The target was a DUF3617 family protein from a Deltaproteobacteria bacterium, and the binder was a 122-residue nanobody.

Target sequence: MLTTLLVLTLSAGTAFAEWTIRNDDHNSHELLKECGGKTEDWSIAGKVTKKLSIPAGATSCKITVKKTKTTCTVKDGESCTIDGSGKISKS

Starting nanobody: QVQLQESGGGLVQAGGSLRLSCAASGTSSSFGYMGWYRQAPGKERELVAGIDSDGDTEYADSVKGRFTISRDNAKNTVYLQMNSLKPEDTAVYYCAVSYKDPNYYSESSLYWGQGTQVTVSS

Backbone model:
């Protein structure tokens, strides 16, 4: 009796995982972005919204506002907001 | 030298639509960033929308939901679809590009187009 196990992956053909960040402050902010163990310097202008992909191999991104040291961690479909005092939180 | 050719500007009534295009020539390299800025009389130039080579986007909140940026990497061309136009969108729109990683772009590192006038009448 021969039994074959077929494993189906369902991820092909779906849209990239993505997230957003909105800066409600008029001032720009310098940020750190950490996705999947990679950290980059980043920035966002005042009153701007960014929409970004989560890199392949990562499940989340962590964003830190350098000035306030506040952080937001997002997964697919989630959002962060920087308020008027420069503090970031999940929105 | 990178040369940028904007097109698609003009006069349109409020509520109307325009599609701006900017084709880059003079290079075989792709850009890490392509975007649109605008400047109205008496105001400082402001970011409208940007897109990086991964397709990540940014928008000024004043245009989010009404404007859509896109790019065609094979043609080194960036587009701005502008819907639901308002008189306050009246400005000269400038294409801007950079080879640099989007995380390090600055206005001093951007290559700029000559601009195209967009005028929205009420």

The site lay mostly on β-strands, around target Lys47 to Ser53 and Glu40 to Trp42. The nanobody's CDR2 and adjoining framework paired with the first stretch backbone to backbone, while CDR3 reached the second. Numbering is sequential along each chain and follows no antibody scheme.

All structures and changes in binding were predicted computationally, and none was confirmed by measurement. Each round placed substitutions in the template, the best nanobody so far.

## Round 1: Asp56Thr

With Asp56Thr applied in CDR2, predicted binding was greatly reduced. Asp56 had rested against target Leu52 and hydrogen-bonded to the backbone and side chain of target Ser53. The variant could not be placed reliably, perhaps because a branched, neutral threonine replaced the carboxylate poorly.

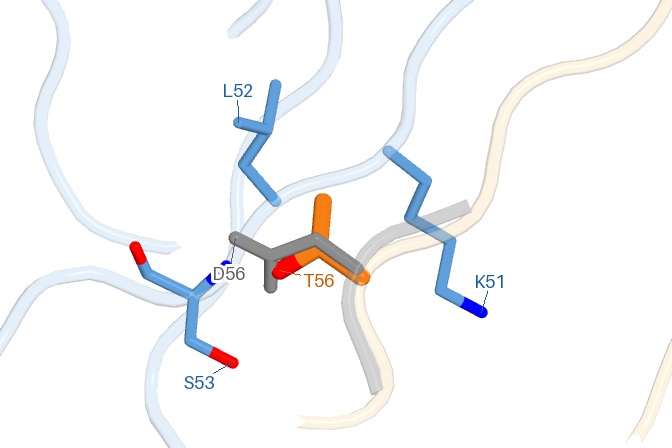
Asp56Thr overlaid on the template's pose, with the old side chain gray, the new one orange, and target Lys51, Leu52 and Ser53 blue. Here and below, any dashes link polar atoms that lie close in one sampled model; some don't hold up in repeat predictions, and the text doesn't count them.

## Round 2: Tyr59Gln and Tyr104Gly

Computationally, the binder carrying Tyr59Gln in CDR2 and Tyr104Gly in CDR3 bound far less favorably than the template. Tyr59 had paired its backbone with target Thr49, and Tyr104 had leaned on target Asp41. No dependable complex emerged, and the costs of removing each ring could not be separated.

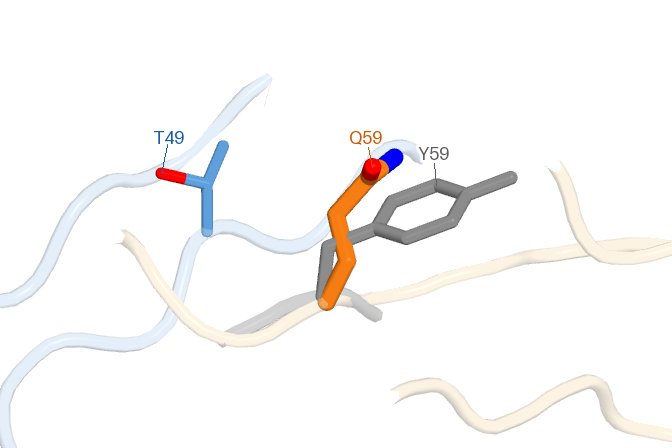
Tyr59Gln overlaid on the template's pose beside target Thr49.

## Round 3: Tyr59Asp

Introducing Tyr59Asp was predicted to leave binding about the same. The hydrogen bond to target Thr49 survived, as suits a bond made by the main chain, although binder Asp61 lost contact with target Val48. The template was kept.

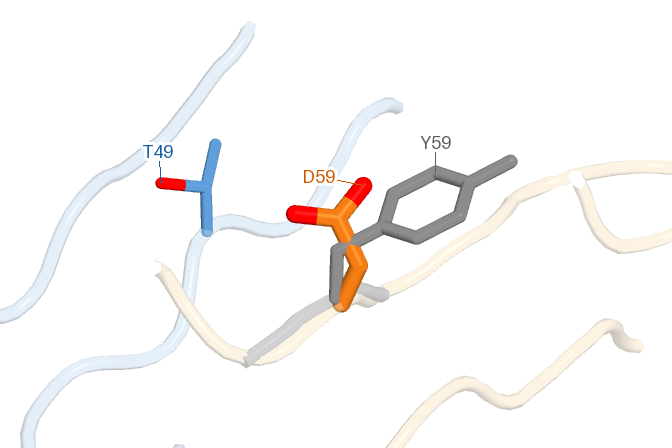
Tyr59Asp beside target Thr49.

## Round 4: Asp56Ser and Glu58Lys

Modelled binding after Asp56Ser and Glu58Lys was much weaker, with no trustworthy pose. Glu58 in CDR2 had formed a salt bridge with target Lys50, so lysine there probably brought repulsion. Serine may also have weakened the hydrogen bonding to target Ser53.

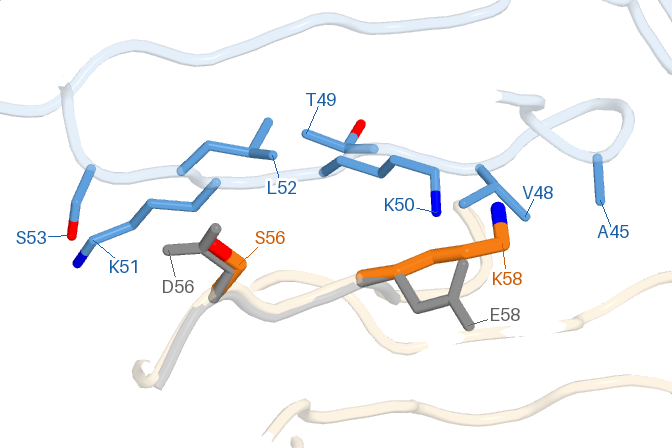
Asp56Ser and Glu58Lys overlaid on the template's pose along target Val48 to Ser53.

## Round 5: Thr57Gly

The Thr57Gly variant, modelled with the target, seemed a far weaker binder. Thr57 in CDR2 had shared a backbone hydrogen bond with target Lys51. Glycine could in principle keep that bond, but its flexibility may have loosened the paired strand, and the binding mode became uncertain.

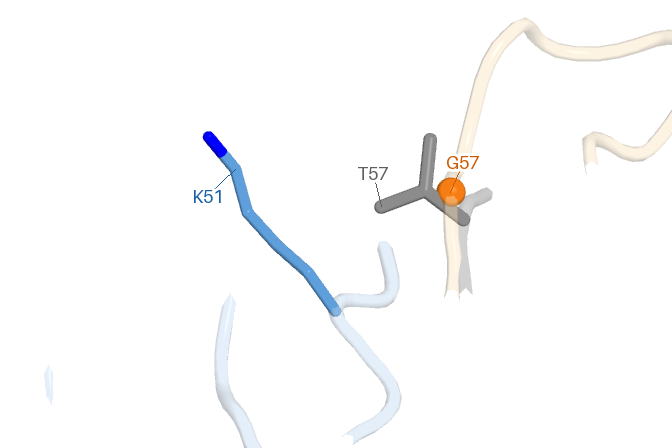
Thr57Gly overlaid on the template's pose beside target Lys51.

## Round 6: Asp54Gly and Asn103Arg

When introduced together, Asp54Gly and Asn103Arg severely impaired predicted binding. Asp54 in CDR2 had made no lasting contact, while Asn103 in CDR3 had hydrogen-bonded to target Glu40 and Trp42. Arginine's bulk or glycine's flexibility could have been responsible, but there was no reliable pose to inspect.

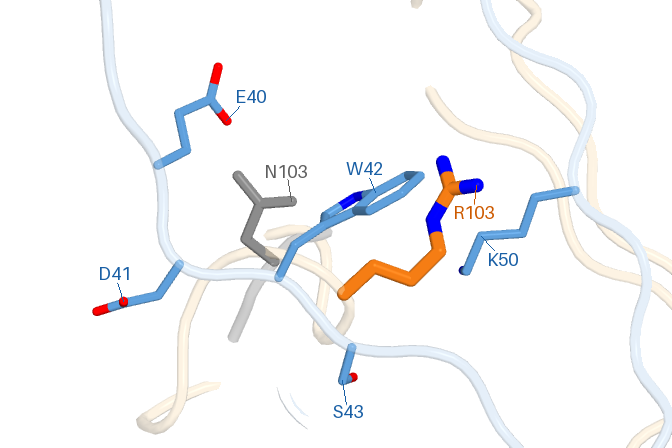
Asn103Arg overlaid on the template's pose near target Glu40, Asp41 and Trp42.

## Round 7: Asp56Asn and Thr57Ile

With Asp56Asn and Thr57Ile applied, computed binding fell sharply. The pair removed the charge next to target Ser53 and the hydroxyl from the residue paired with target Lys51. The variant's placement was too doubtful to show which mattered.

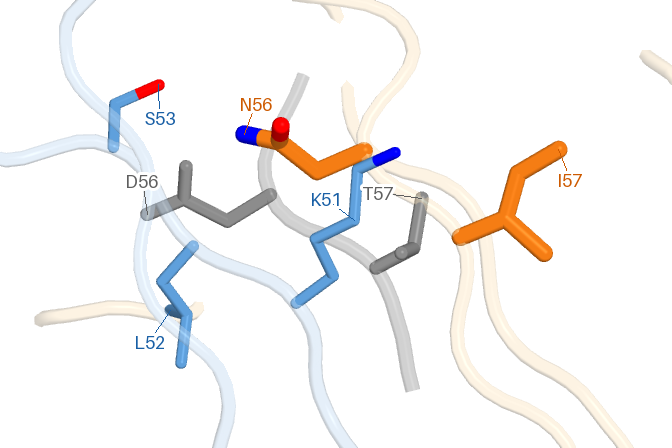
Asp56Asn and Thr57Ile beside target Lys51, Leu52 and Ser53.

## Round 8: Glu58Thr

Computationally, the binder carrying Glu58Thr bound much less favorably than the template and found no convincing pose. Short, neutral threonine could not reproduce the salt bridge to target Lys50, which suggested that this charge pair helped anchor the interface.

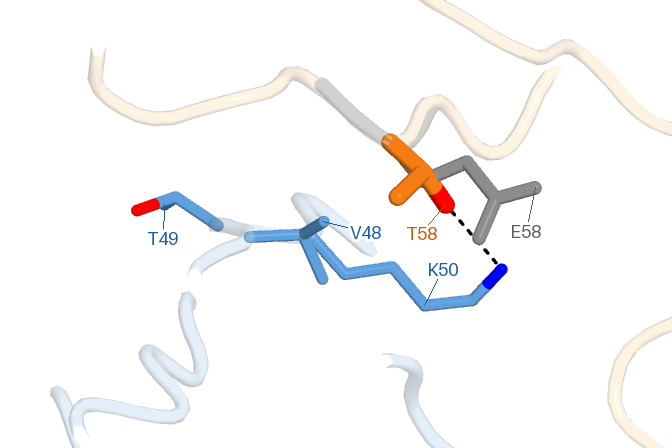
Glu58Thr beside target Val48, Thr49 and Lys50.

## Round 9: Asp56Glu and Tyr59Ile

Introducing Asp56Glu and Tyr59Ile was predicted to improve binding. Glu56 still touched target Leu52 and bonded to the backbone of target Ser53, though no longer to its side chain. Ile59 kept the backbone bond to target Thr49. These contacts did not explain the gain, although isoleucine's preference for strands may have helped. The variant became the template.

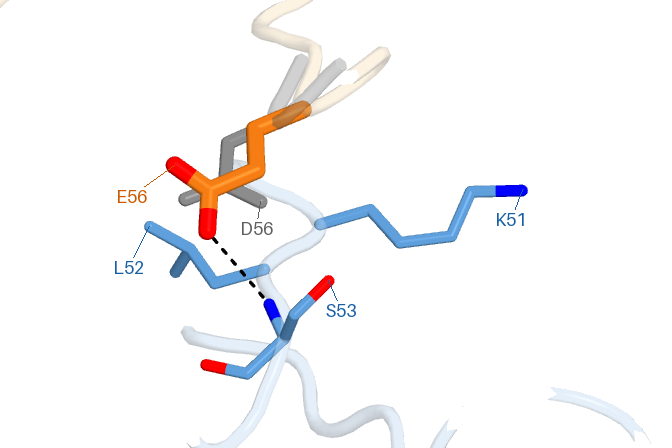
Asp56Glu beside target Lys51, Leu52 and Ser53.

## Round 10: Thr57Trp

Modelled binding after Thr57Trp was improved. Trp57 retained the backbone bond to target Lys51 and added packing against target Thr49 and Lys51. Alternate residues of a strand point the same way, so the broad indole plausibly covered the nonpolar parts of both. Trp57 joined Glu56 and Ile59 in the template.

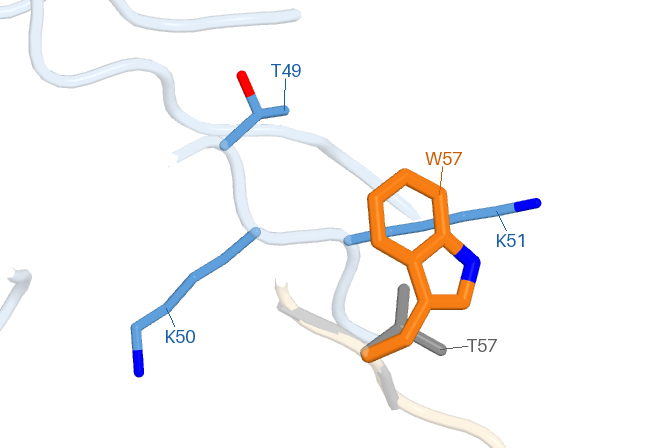
Thr57Trp beside target Thr49, Lys50 and Lys51.

## Round 11: Glu56Tyr and Ile59Leu

The variant with Glu56Tyr and Ile59Leu was modelled as a much weaker binder. Tyr56 lay against target Lys51, Leu52 and Ser53 but lost the hydrogen bond to the Ser53 backbone. Leu59 stayed paired with target Thr49, while binder Asp61 lost its contact with target Val48 and its bond to the Thr49 backbone. Added packing apparently did not repay the lost polar contacts.

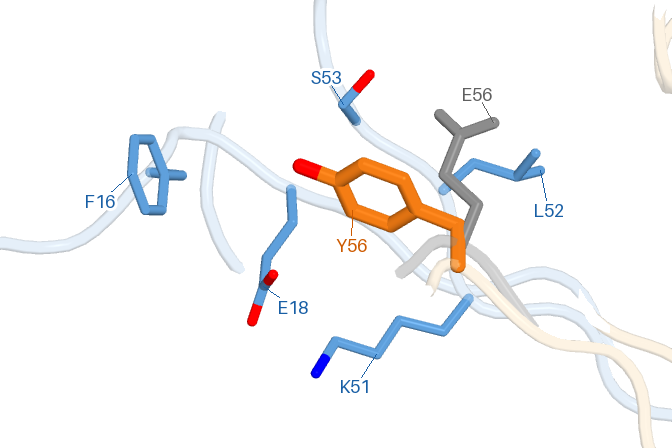
Glu56Tyr near target Phe16, Glu18 and Lys51 to Ser53.

## Round 12: Trp57Thr and Ile59Tyr

When introduced together, Trp57Thr and Ile59Tyr strongly impaired predicted binding, leaving no credible pose. The indole that had covered target Thr49 and Lys51 was gone. This variant was also the starting nanobody with Asp56Glu alone, suggesting that glutamate by itself had not produced the gain in round 9.

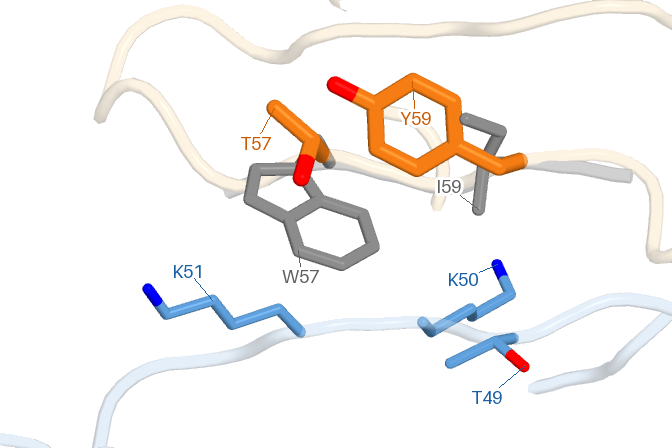
Trp57Thr and Ile59Tyr overlaid on the template's pose along target Thr49 to Lys51.

## Round 13: Trp57Tyr

With Trp57Tyr applied, predicted binding was reduced. Tyr57 kept the backbone bond and packing with target Lys51 but no longer touched target Thr49. The smaller ring probably spanned too little of the strand.

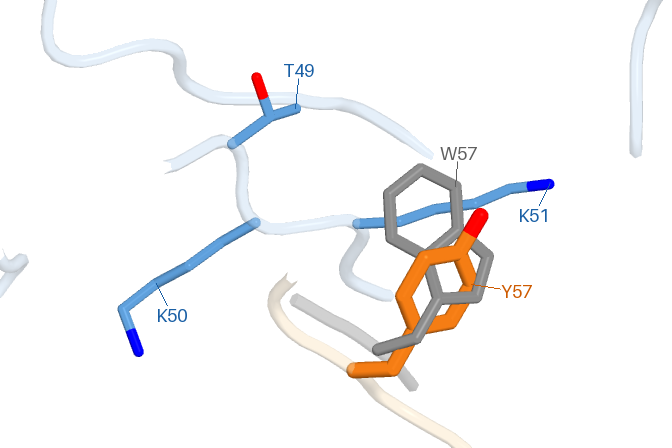
Trp57Tyr beside target Thr49, Lys50 and Lys51.

## Round 14: Glu58Ala and Ile59Ser

Computationally, the binder carrying Glu58Ala and Ile59Ser bound far less favorably than the template, and its position on the target was unresolved. Losing the salt bridge to target Lys50 was a likely cause, as in round 8, although Ser59 may have contributed.

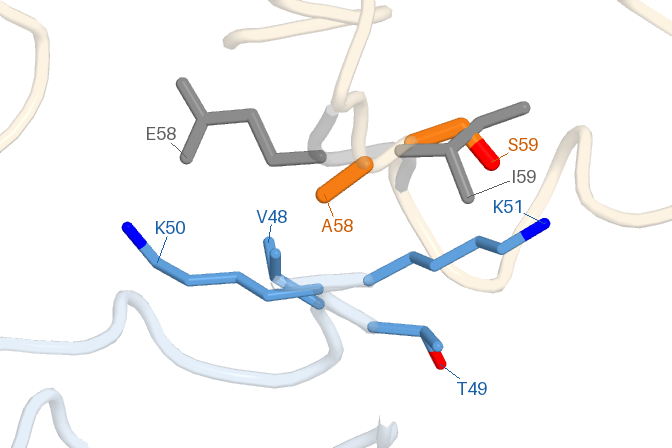
Glu58Ala and Ile59Ser overlaid on the template's pose along target Val48 to Lys51.

## Round 15: Ile59Tyr and Ser109Gly

Introducing Ile59Tyr and Ser109Gly left predicted binding about the same. Tyr59 preserved the backbone bond to target Thr49, and position 109 in CDR3 had no steady contact before or after. Binder Asn103 lost its hydrogen bond to target Glu40 at no evident cost. Neither substitution was carried forward.

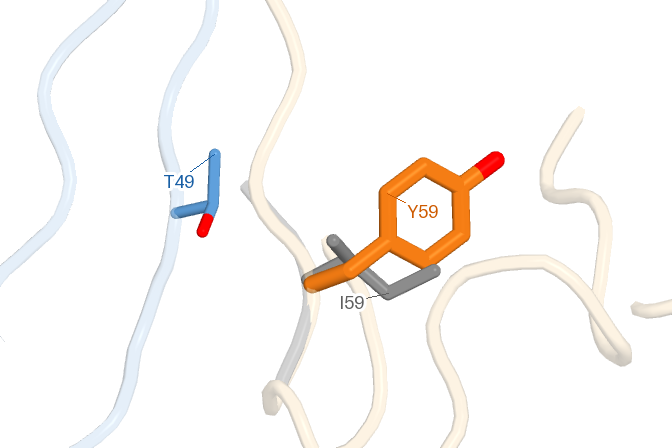
Ile59Tyr beside target Thr49.

## Round 16: Trp57Asp and Ile59Leu

Computed binding after Trp57Asp and Ile59Leu was greatly reduced, and the modelled arrangement was unreliable. A small, charged aspartate presumably could not replace the indole's packing on target Thr49 and Lys51. Leu59 had also been present in round 11 and could have shared responsibility.

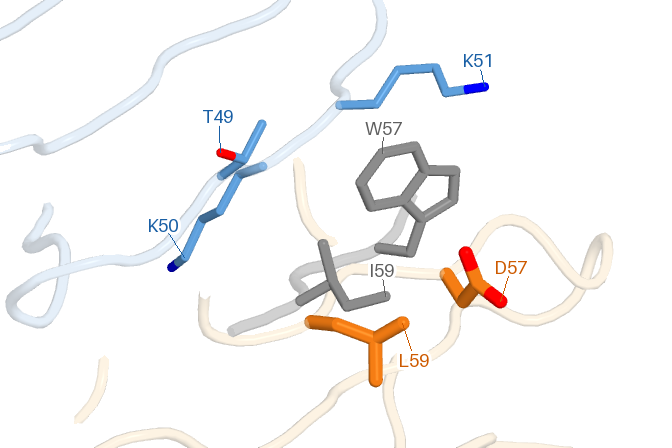
Trp57Asp and Ile59Leu beside target Thr49, Lys50 and Lys51.

## Round 17: Glu56Asp and Ile59Tyr

The variant with Glu56Asp and Ile59Tyr was modelled as a stronger binder. Asp56 regained the bond to the side chain of target Ser53 and added packing and a salt bridge with target Lys51, which also bonded to the backbone of binder Gly55. Tyr59 remained paired with target Thr49. Given the little change seen in round 15, the shorter acid was the likelier source of the gain. This variant became the template.

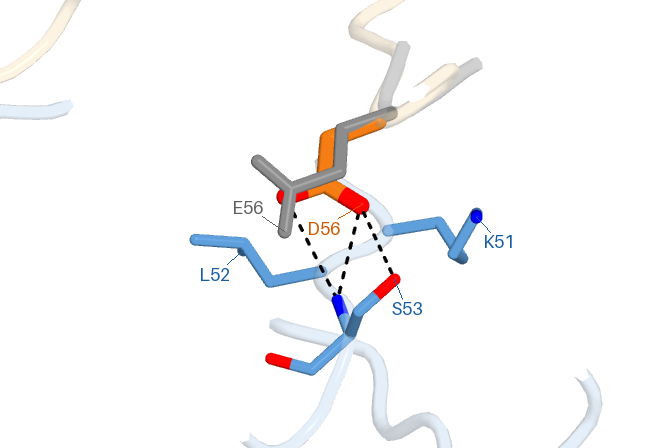
Glu56Asp beside target Lys51, Leu52 and Ser53.

## Round 18: Asp56Tyr and Asn103Tyr

When introduced together, Asp56Tyr and Asn103Tyr greatly impaired predicted binding. Tyr56 touched target Lys51 to Ser53 without the salt bridge or hydrogen bonds, and binder Gly55 lost its bond to target Lys51. Tyr103 traded a hydrogen bond to target Glu40 for packing against target Trp42 and Leu52. The polar losses probably outweighed the new packing, though neither substitution was isolated.

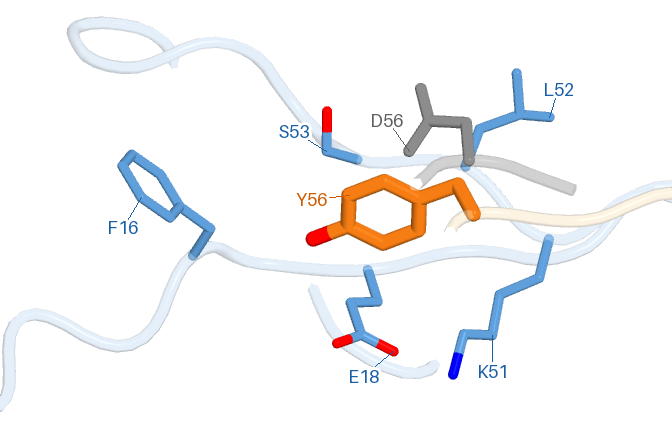
Asp56Tyr near target Phe16, Glu18 and Lys51 to Ser53.

## Round 19: Ser109Tyr

With Ser109Tyr applied, predicted binding was maintained. Neither side chain engaged the target steadily, and the loss of contact between binder Asp61 and target Arg22 had little apparent effect. The template was kept.

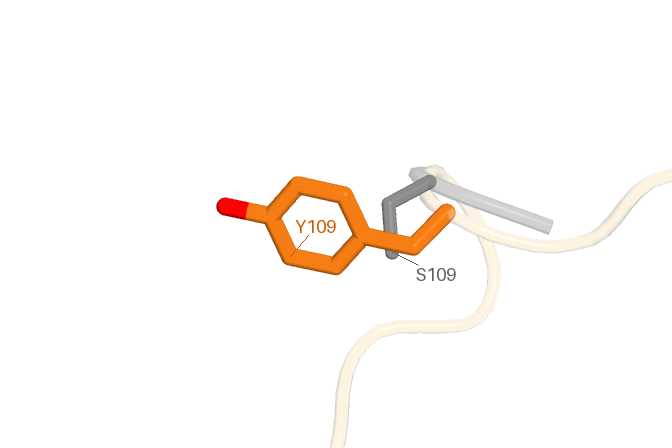
Ser109Tyr, with no target residue close enough to be drawn.

## The resulting design

The best design came from round 17: QVQLQESGGGLVQAGGSLRLSCAASGTSSSFGYMGWYRQAPGKERELVAGIDSDGDWEYADSVKGRFTISRDNAKNTVYLQMNSLKPEDTAVYYCAVSYKDPNYYSESSLYWGQGTQVTVSS

Its predicted binding was far better than that of the starting nanobody. Because positions 56 and 59 had returned to their original residues, Thr57Trp alone accounted for the difference. In the confidently modelled complex, Trp57 lay across target Thr49, Lys50 and Lys51, and it may have positioned that last lysine to meet binder Gly55 and Asp56.

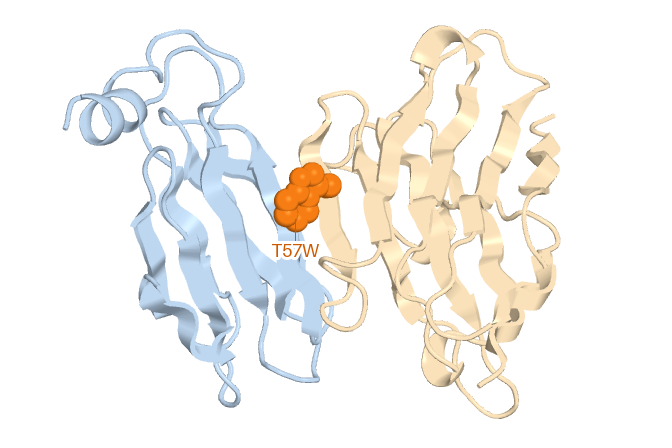
The whole final complex, with the target pale blue, the binder pale orange and the Thr57Trp side chain as orange spheres.

## What the predictions favored

The predictions favored a binder that paired its backbone with target Lys51, Thr49 and Lys47 through positions 57, 59 and 61, with framework Leu47 and Lys64 packing alongside. They preferred a broad tryptophan at 57 between two acids: Asp56 for target Lys51 and Ser53, and Glu58 for target Lys50. Position 59 bound through its backbone and accepted tyrosine, isoleucine or aspartate, depending on its neighbors. Position 109 seemed to matter little.

The predictions disfavored glycine or tyrosine at 57 and every variant lacking an acid at 56 or 58. Bulky replacements for Asn103, which bonded to target Glu40, and leucine at 59 also warranted caution, though they were tried only alongside other substitutions.